The target is a DUF2283 domain-containing protein.

Target sequence: MTKMRHLKGKGKYDYDYINDILFFKVKDREYVRSIEFSNMVFDIDLEDFIVGMQIFEASKFLHIPKMYLKDIPKWNCNFTIKNGIVEINLFFQVSMRNKIIEKNPIIQQPTELPNSQIFIAVPA

Starting nanobody, numbered sequentially along the chain: QVQLQESGGGLVQAGGSLRLSCTYSGQLSGVPFIGWFRQAPGKERETVATIRLGGSYIQYADAVKGRFTISRDNAKDTVYLEMNSLKPEDTAVYYCASARYDWRRLVVYNWGQGTQVTVSS

Predicted starting complex, target first:
């Protein structure tokens, strides 16, 4: 039985408020090529792991107002690639009216990437 | 690998218009953007406009907003730059390029050969 390939790591993000682009990068991994999904471009490394992404029209795509994307206290990305499908789970902790509220957008798209599980934590 | 060829440059009077074309060929699965860049004599090459091939995202440099329009025709594998209300300051070699974001910075994979645009007073 073939084991699922795994990447765990830490990332960083930045938000371009003017253009509504959310930038994400896994630390200490090198870009090799890009793959497009929907409103996203993914950066892929030599081992075919997702190691970065850009989300265009991010507030509309994620259904999170732009002001909350400027300062996300904590979020995690979980990418599961299995049987030609990537499932993207984004877990945002958003501060709204002095409460921390979790937002969990889930996106599924066809892909030619090999089976893998990628979990990246983005500290504040 | 993407190959790019520009056309449509020339000499035009100030206030005039030109349309540049960029025909691209090769595999596009690893090329998220096509952009127009320009380089005036003695200056660094600068971004003019970019368009995302897989979506609707378009960005313009401030100096050309409202005067230039980038568009694409996927059936012809062509990206256009419509340049209106041309000024002498727009005189440059214009390059088509394939590009991606490296972090927040747009970086080029491949350049075209360039096409000269000259705007006279």
């Amino acid at each position: 039985m073939t084991k699922m390939r795994h990447l765990k790591g830490k990332g960083k993000y930045d938000y371009d408020y003017i253009n509504d682009i959310l930038f994400f990068k896994v630390k200490d991994r090198e870009y090799v090529r890009s793959i497009e999904f929907s409103n996203m471009v993914f950066d892929i490394d030599l081992e075919d792991f997702i190691v970065g992404m850009q989300i265009f029209e991010a507030s509309k795509f994620l259904h999170i107002p732009k002001m909350y994307l400027k300062d996300i206290p904590k979020w995690n990305c979980n990418f599961t690639i299995k049987n030609g499908i990537v499932e993207i789970n984004l877990f945002f902790q958003v501060s709204m009216r002095n409460k921390i509220i979790e937002k969990n957008p889930i996106i599924q798209q066809p892909t030619e990437l090999p089976n893998s599980q990628i979990f990246i934590a983005v500290p504040a | 690998q993407v190959q790019l060829q520009e056309s449509g440059g020339g000499l035009v009077q100030a206030g005039g218009s030109l349309r540049l074309s960029c025909t691209y060929s090769g595999q596009l699965s690893g090329v998220p953007f096509i952009g127009w860049f320009r380089q005036a004599p003695g200056k660094e090459r600068e971004t003019v406009a970019t368009i995302r091939l897989g979506g609707s995202y378009i960005q313009y440099a401030d100096a050309v907003k409202g005067r230039f329009t980038i568009s694409r025709d996927n059936a012809k594998d062509t990206v256009y730059l419509e340049m209106n209300s041309l000024k002498p300051e727009d005189t440059a070699v214009y390059y088509c390029a394939s590009a991606r974001y490296d972090w927040r910075r747009l970086v080029v994979y491949n350049w075209g050969q360039g096409t000269q645009v000259t705007v006279s007073s």

Nothing here was measured: the structures and the effects on binding are all computed predictions.

## Trial 1: Phe33Leu and Arg52Leu

Phe33Leu in CDR1 with Arg52Leu in CDR2 was predicted to enhance affinity over the starting design. Arg52 had hydrogen-bonded to the target backbone at Ser38 and Met40; the leucine gave up those bonds, stayed against target Phe56 and also met Glu36. Position 33 lost its contact with Phe56, while binder Tyr101 reached target Ile21 and binder Arg104 bonded to the backbone of target Tyr15. The gain may reflect this resettling, but neither substitution can be credited alone. Both were carried forward as the baseline.

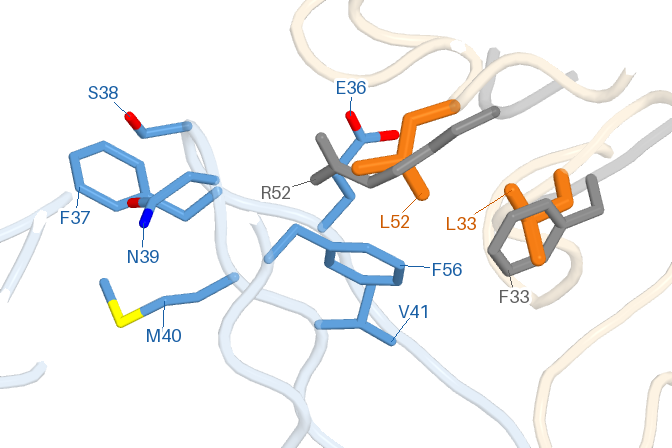
Arg52Leu and Phe33Leu near target Glu36, Ser38, Met40 and Phe56, with old side chains gray, new ones orange and target residues blue. Each close-up shows one of several predicted models, with close polar atoms joined by dashes; the text goes by what most predictions agree on, which may be fewer bonds.

## Trial 2: Leu53Ile and Arg104Gly

Leu53Ile with Arg104Gly yielded a binder expected to grip less firmly than the baseline. Either residue at 53 only grazed target Glu36. In CDR3, glycine gave up the arginine's salt bridge to target Asp14, its bond to the Tyr15 backbone and its contact with Asp16. Removing a positive charge from this acidic patch was the likelier cause.

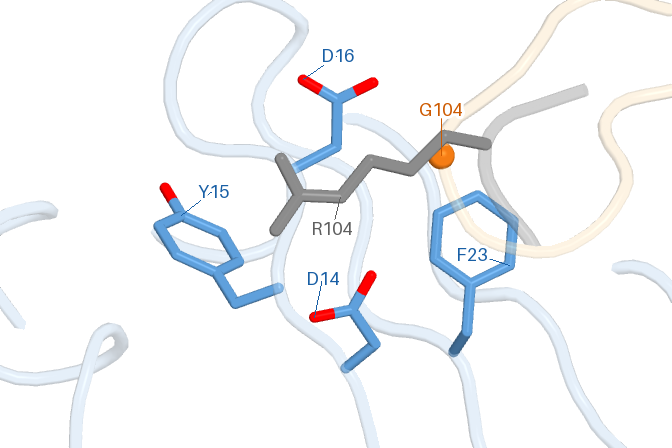
Arg104Gly beside target Asp14, Tyr15 and Asp16.

## Trial 3: Arg100Gly

The binder was altered by Arg100Gly in CDR3, and its modelled grip loosened greatly. Arginine had rested against target Tyr31, whereas glycine made no lasting contact, and the salt bridge from binder Asp102 to target Lys25 also disappeared. Beyond removing a side chain, glycine may have made the loop too flexible.

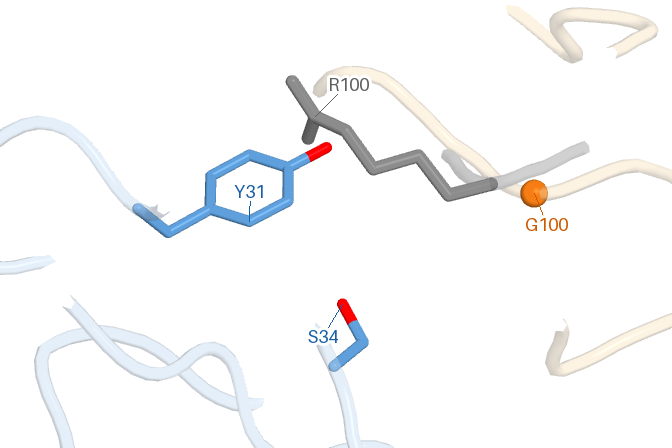
Arg100Gly near target Tyr31 and Ser34.

## Trial 4: Gly55Ser and Tyr57Glu

Computed against the baseline, Gly55Ser with Tyr57Glu in CDR2 was strongly negative for binding. Serine added hydrogen bonds to target Glu36, which glycine had only brushed. However, Tyr57 had covered target Ile21 and Phe56, and its replacement sat beside the target's own Glu57. Trading hydrophobic packing for charge repulsion probably outweighed the new bonds.

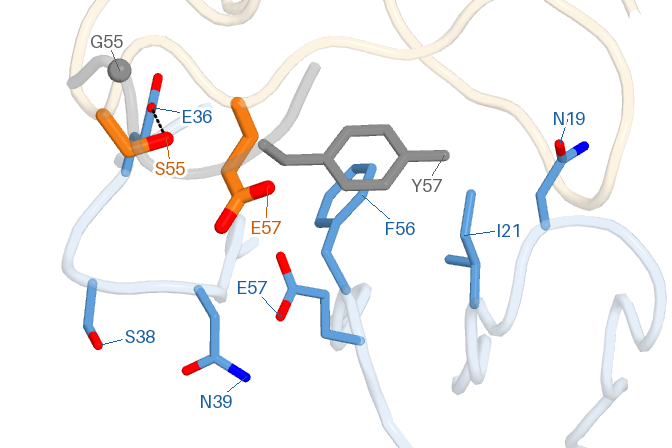
Tyr57Glu and Gly55Ser with target Ile21, Glu36, Phe56 and Glu57.

## Trial 5: Arg100Phe

Introduced into the baseline, Arg100Phe compromised the predicted affinity. A phenyl ring could in principle stack on target Tyr31, but this one hardly reached the ring on which arginine had lain. Binder Tyr109 also lost its hydrogen bond to that tyrosine.

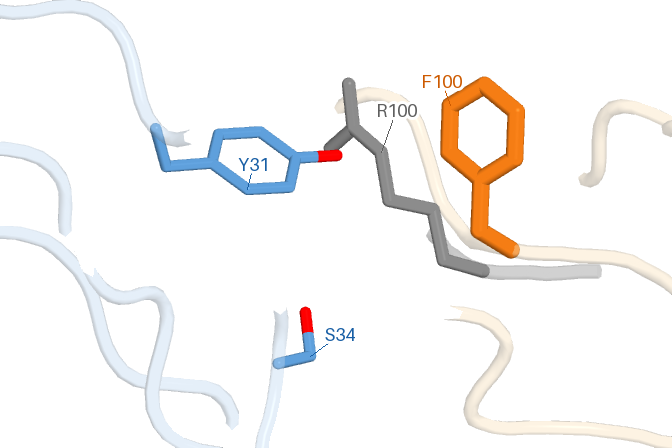
Arg100Phe beside target Tyr31 and Ser34.

## Trial 6: Gly55Asp and Arg100Lys

The variant carrying Gly55Asp and Arg100Lys was predicted to have lower affinity. Lysine kept the contact with target Tyr31, touched Ser34 and formed a salt bridge to Asp43, while the new aspartate met target Ser38. Losses elsewhere, including the bridge from binder Asp102 to target Lys25, may have offset these gains. The two substitutions' effects could not be separated.

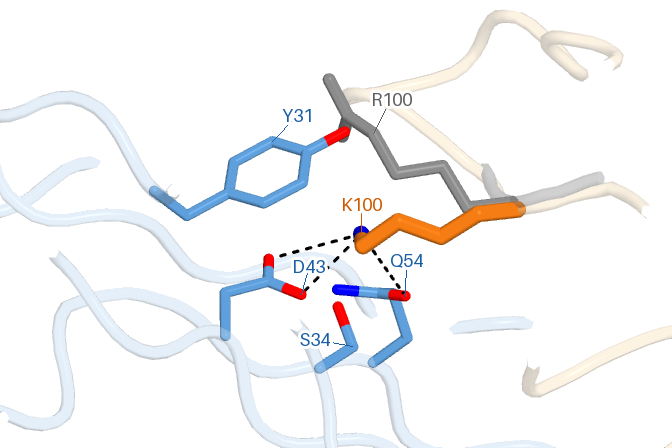
Arg100Lys among target Tyr31, Ser34 and Asp43.

## Trial 7: Arg104Tyr

Arg104Tyr gave a binder modelled to hold the target less firmly than the baseline. Tyrosine lay against target Phe23 but forfeited the Asp14 salt bridge and the Tyr15 backbone bond, and binder Asp102 again lost its bridge. Together with trial 2, this suggested that the acidic patch prefers a positively charged hydrogen-bond donor.

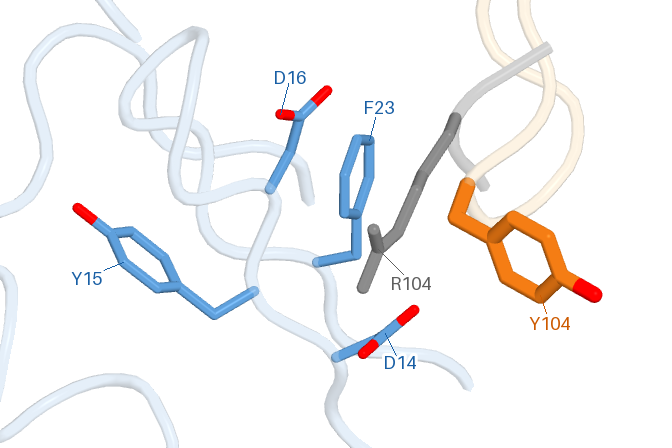
Arg104Tyr with target Asp14, Tyr15, Asp16 and Phe23.

## Trial 8: Trp103Lys

CDR3 was altered by Trp103Lys, which sharply loosened the predicted grip. Tryptophan had spread across target Lys12, Tyr13, Asp14, Phe23 and Lys25, whereas lysine only skimmed the last three. It may have been repelled by the two target lysines, leaving nothing to replace the lost packing.

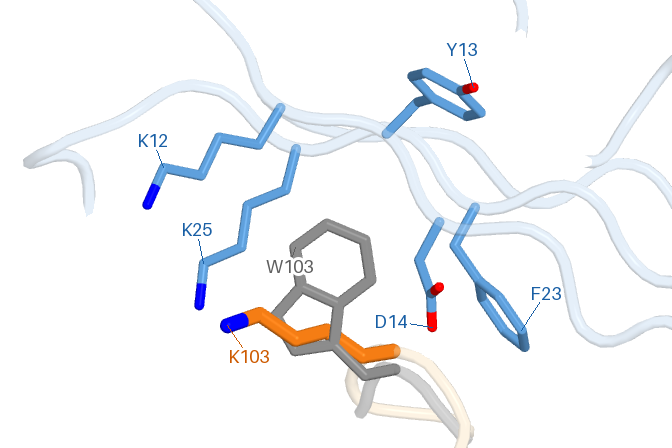
Trp103Lys over target Lys12, Asp14, Phe23 and Lys25.

## Trial 9: Leu52Phe and Trp103Lys

For Leu52Phe with Trp103Lys, computed binding fell far below the baseline. Phenylalanine kept the leucine's contacts with target Glu36 and Phe56 and added Asn39 and Val41. At 103, the tryptophan's broad footprint shrank to a glancing contact with target Phe23. Trp103Lys had been very costly alone, so this said little about Phe52.

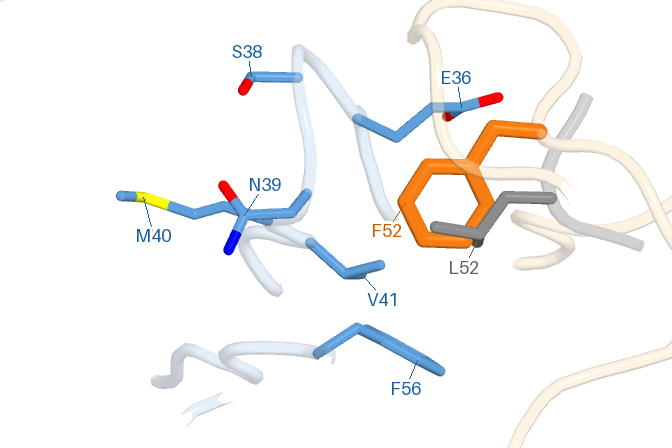
Leu52Phe among target Glu36, Asn39, Val41 and Phe56.

## Trial 10: Arg100Trp and Trp103Glu

Introduced together, Arg100Trp and Trp103Glu severely compromised the expected affinity. Trp100 stayed against target Tyr31 and hydrogen-bonded to it, and Glu103 exchanged most of the old ring's packing for salt bridges to target Lys12 and Lys25. These plausible contacts did not explain so large a drop, although every earlier variant lacking Arg100 had also fared poorly.

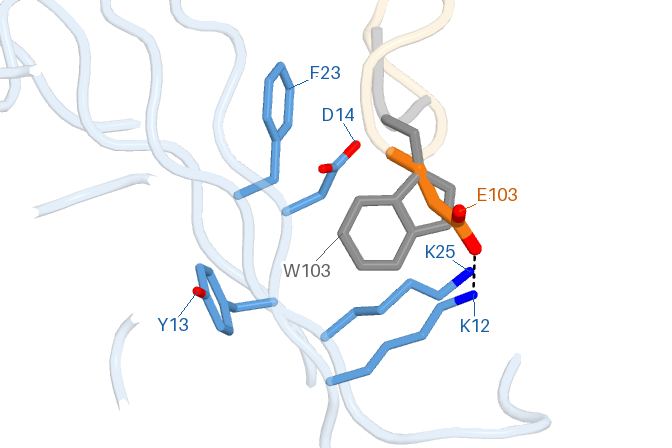
Trp103Glu with target Lys12, Phe23 and Lys25.

## Trial 11: Tyr101Arg

Tyr101Arg in CDR3 was predicted to leave affinity about unchanged. Arginine lay on the same target residues as tyrosine, Ile21, Phe23 and Phe56, and binder Ser56 gained a hydrogen bond to target Glu36. Its long aliphatic stem and flat tip probably stood in for the ring. The baseline kept Tyr101.

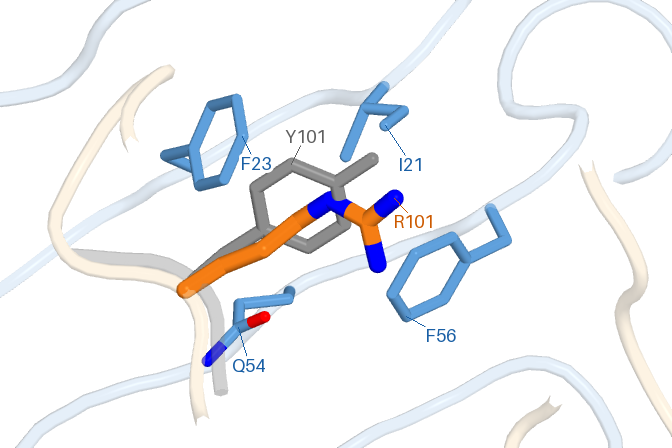
Tyr101Arg against target Ile21, Phe23 and Phe56.

## Trial 12: Arg100Ile

Arg100Ile yielded a binder expected to grip far less firmly than the baseline. Isoleucine still contacted target Tyr31, but binder Tyr109 lost its hydrogen bond there. That hardly accounted for the size of the loss, and simply touching Tyr31 appeared insufficient to replace arginine.

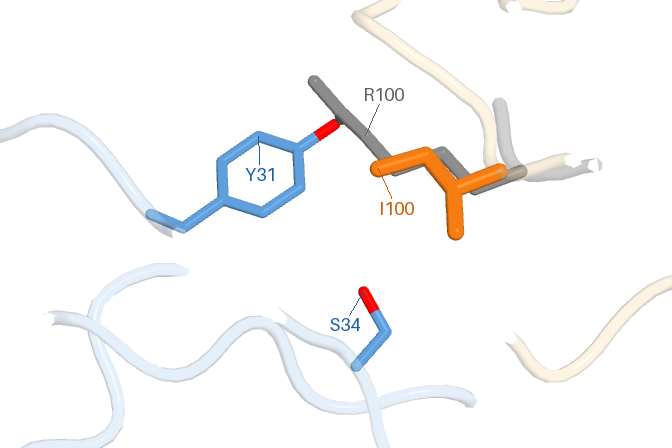
Arg100Ile next to target Tyr31 and Ser34.

## Trial 13: Trp103Gln

The binder was altered by Trp103Gln, and its predicted grip tightened. Of the tryptophan's partners, glutamine retained only target Lys12 and Lys25. Binder Arg104 also lost contact with target Asp16, and binder Tyr109 its bond to target Tyr31, so the contacts alone did not explain the gain. A neutral, polar amide may suit the flanking lysines better than a bulky ring or another positive charge. Gln103 joined Leu33 and Leu52 in the baseline.

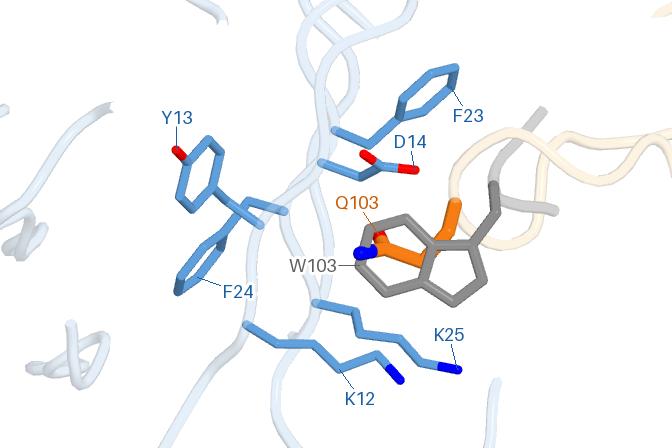
Trp103Gln near target Lys12, Asp14, Phe23 and Lys25.

## Trial 14: Ser29Thr and Leu52Phe

Computed against the new baseline, Ser29Thr with Leu52Phe was strongly unfavorable for binding. In CDR1, threonine lost the serine's faint contacts with target Val32 and Arg33, and neighboring binder Gly30 lost its backbone bond to target Ser34. Phe52 met target Glu36, Val41 and Phe56, just as leucine had. Either the branched threonine or the larger ring could have displaced CDR1.

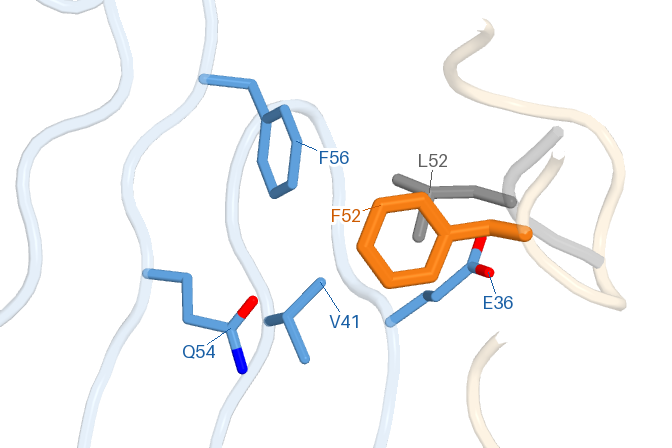
Leu52Phe against target Glu36, Val41 and Phe56.

## Trial 15: Leu53Tyr and Tyr57Phe

Placed in CDR2, Leu53Tyr and Tyr57Phe greatly reduced the modelled affinity. Tyr53 lost the leucine's marginal contact with target Glu36, while Phe57 kept the tyrosine's packing against target Phe56 and Glu57. Such small contact changes left the drop unexplained; extra bulk at 53 and the missing hydroxyl at 57 both remained candidates.

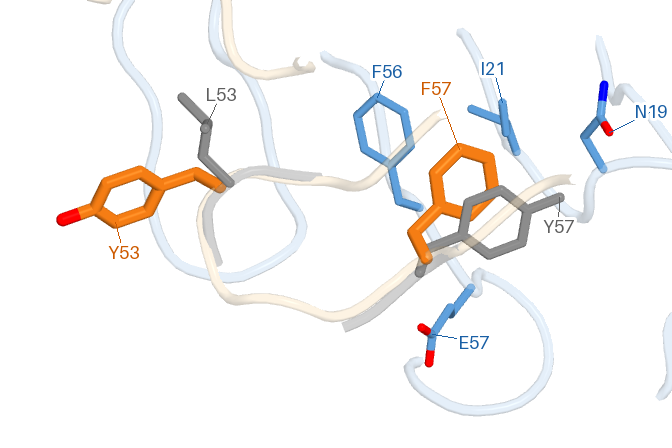
Tyr57Phe and Leu53Tyr with target Phe56 and Glu57, the old binder superimposed on the new pose.

## Trial 16: Ser56Arg and Arg104Tyr

Ser56Arg with Arg104Tyr was predicted to lower affinity steeply. The variant could not be placed reliably on the target, so its contacts were unknown. In the baseline, Ser56 in CDR2 had no stable partner, while Arg104 engaged target Asp14, Tyr15 and Phe23. Arg104Tyr had already been unfavorable alone and probably contributed.

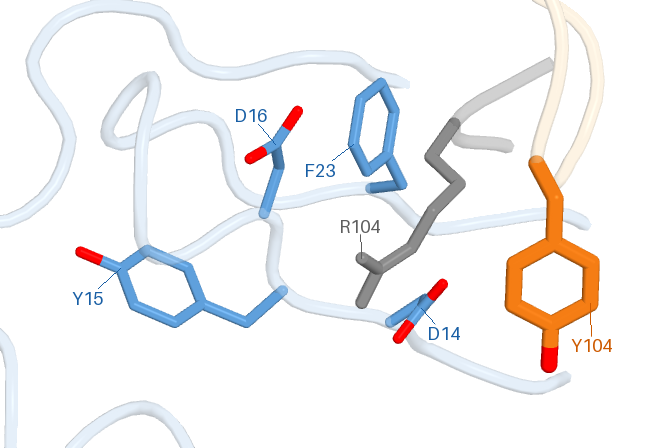
Arg104Tyr near target Asp14, Tyr15 and Phe23, the variant superimposed on the baseline pose.

## Trial 17: Pro32Leu and Asp102Thr

Pro32Leu with Asp102Thr produced a binder expected to hold far less firmly than the baseline. Again, no trustworthy binding arrangement emerged. Pro32 in CDR1 had nestled against target Ser34 and Val41, and Asp102 in CDR3 had paired with target Lys25. Losing the proline's rigidity, the salt bridge or both could have been responsible.

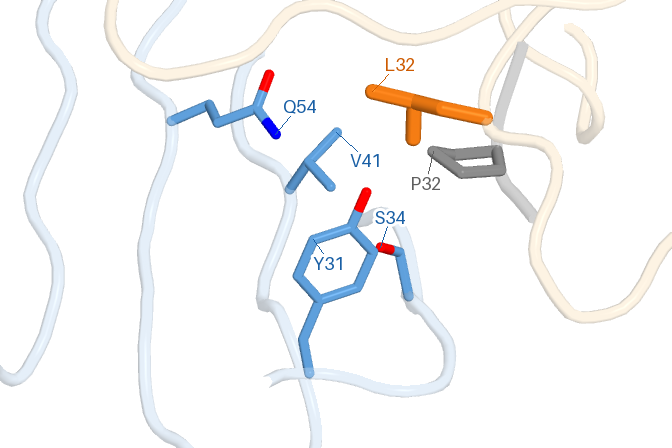
Pro32Leu near target Ser34 and Val41.

## What the target wants from a binder

The best design came from trial 13 and carried Phe33Leu, Arg52Leu and Trp103Gln. It was predicted to bind far better than the starting nanobody, with moderate confidence in the modelled interface.

Final sequence: QVQLQESGGGLVQAGGSLRLSCTYSGQLSGVPLIGWFRQAPGKERETVATILLGGSYIQYADAVKGRFTISRDNAKDTVYLEMNSLKPEDTAVYYCASARYDQRRLVVYNWGQGTQVTVSS

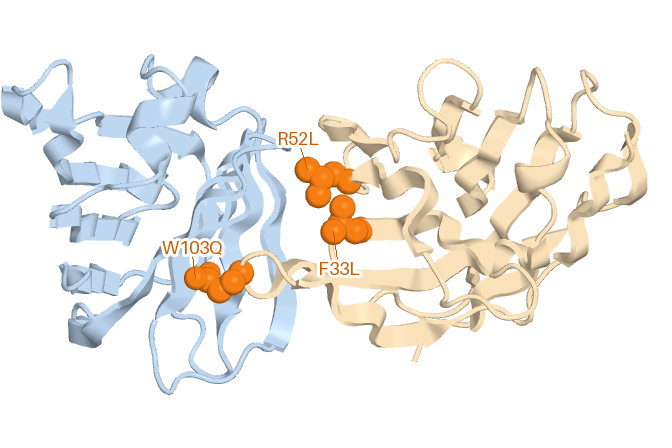
The final complex, with the target pale blue, the binder pale orange and the substituted side chains as orange spheres.

In CDR3, the predictions favored arginine at 100 against target Tyr31, and arginine at 104 against target Asp14 and the Tyr15 backbone. Position 101 accepted tyrosine or arginine, both long enough to cover target Ile21, Phe23 and Phe56. Neutral, polar glutamine did best at 103, beside target Lys12 and Lys25.

The evidence elsewhere came from paired substitutions and was less direct. It favored leucine at 52 and tyrosine at 57 around target Phe56, along with keeping binder Pro32, the Asp102 salt bridge and the backbone bond from binder Gly30 to target Ser34.

The predictions argued against replacing Arg100 or Arg104, putting lysine at 103 and, more tentatively, placing an acidic side chain near target Glu57. Added contacts alone were a poor guide to predicted affinity.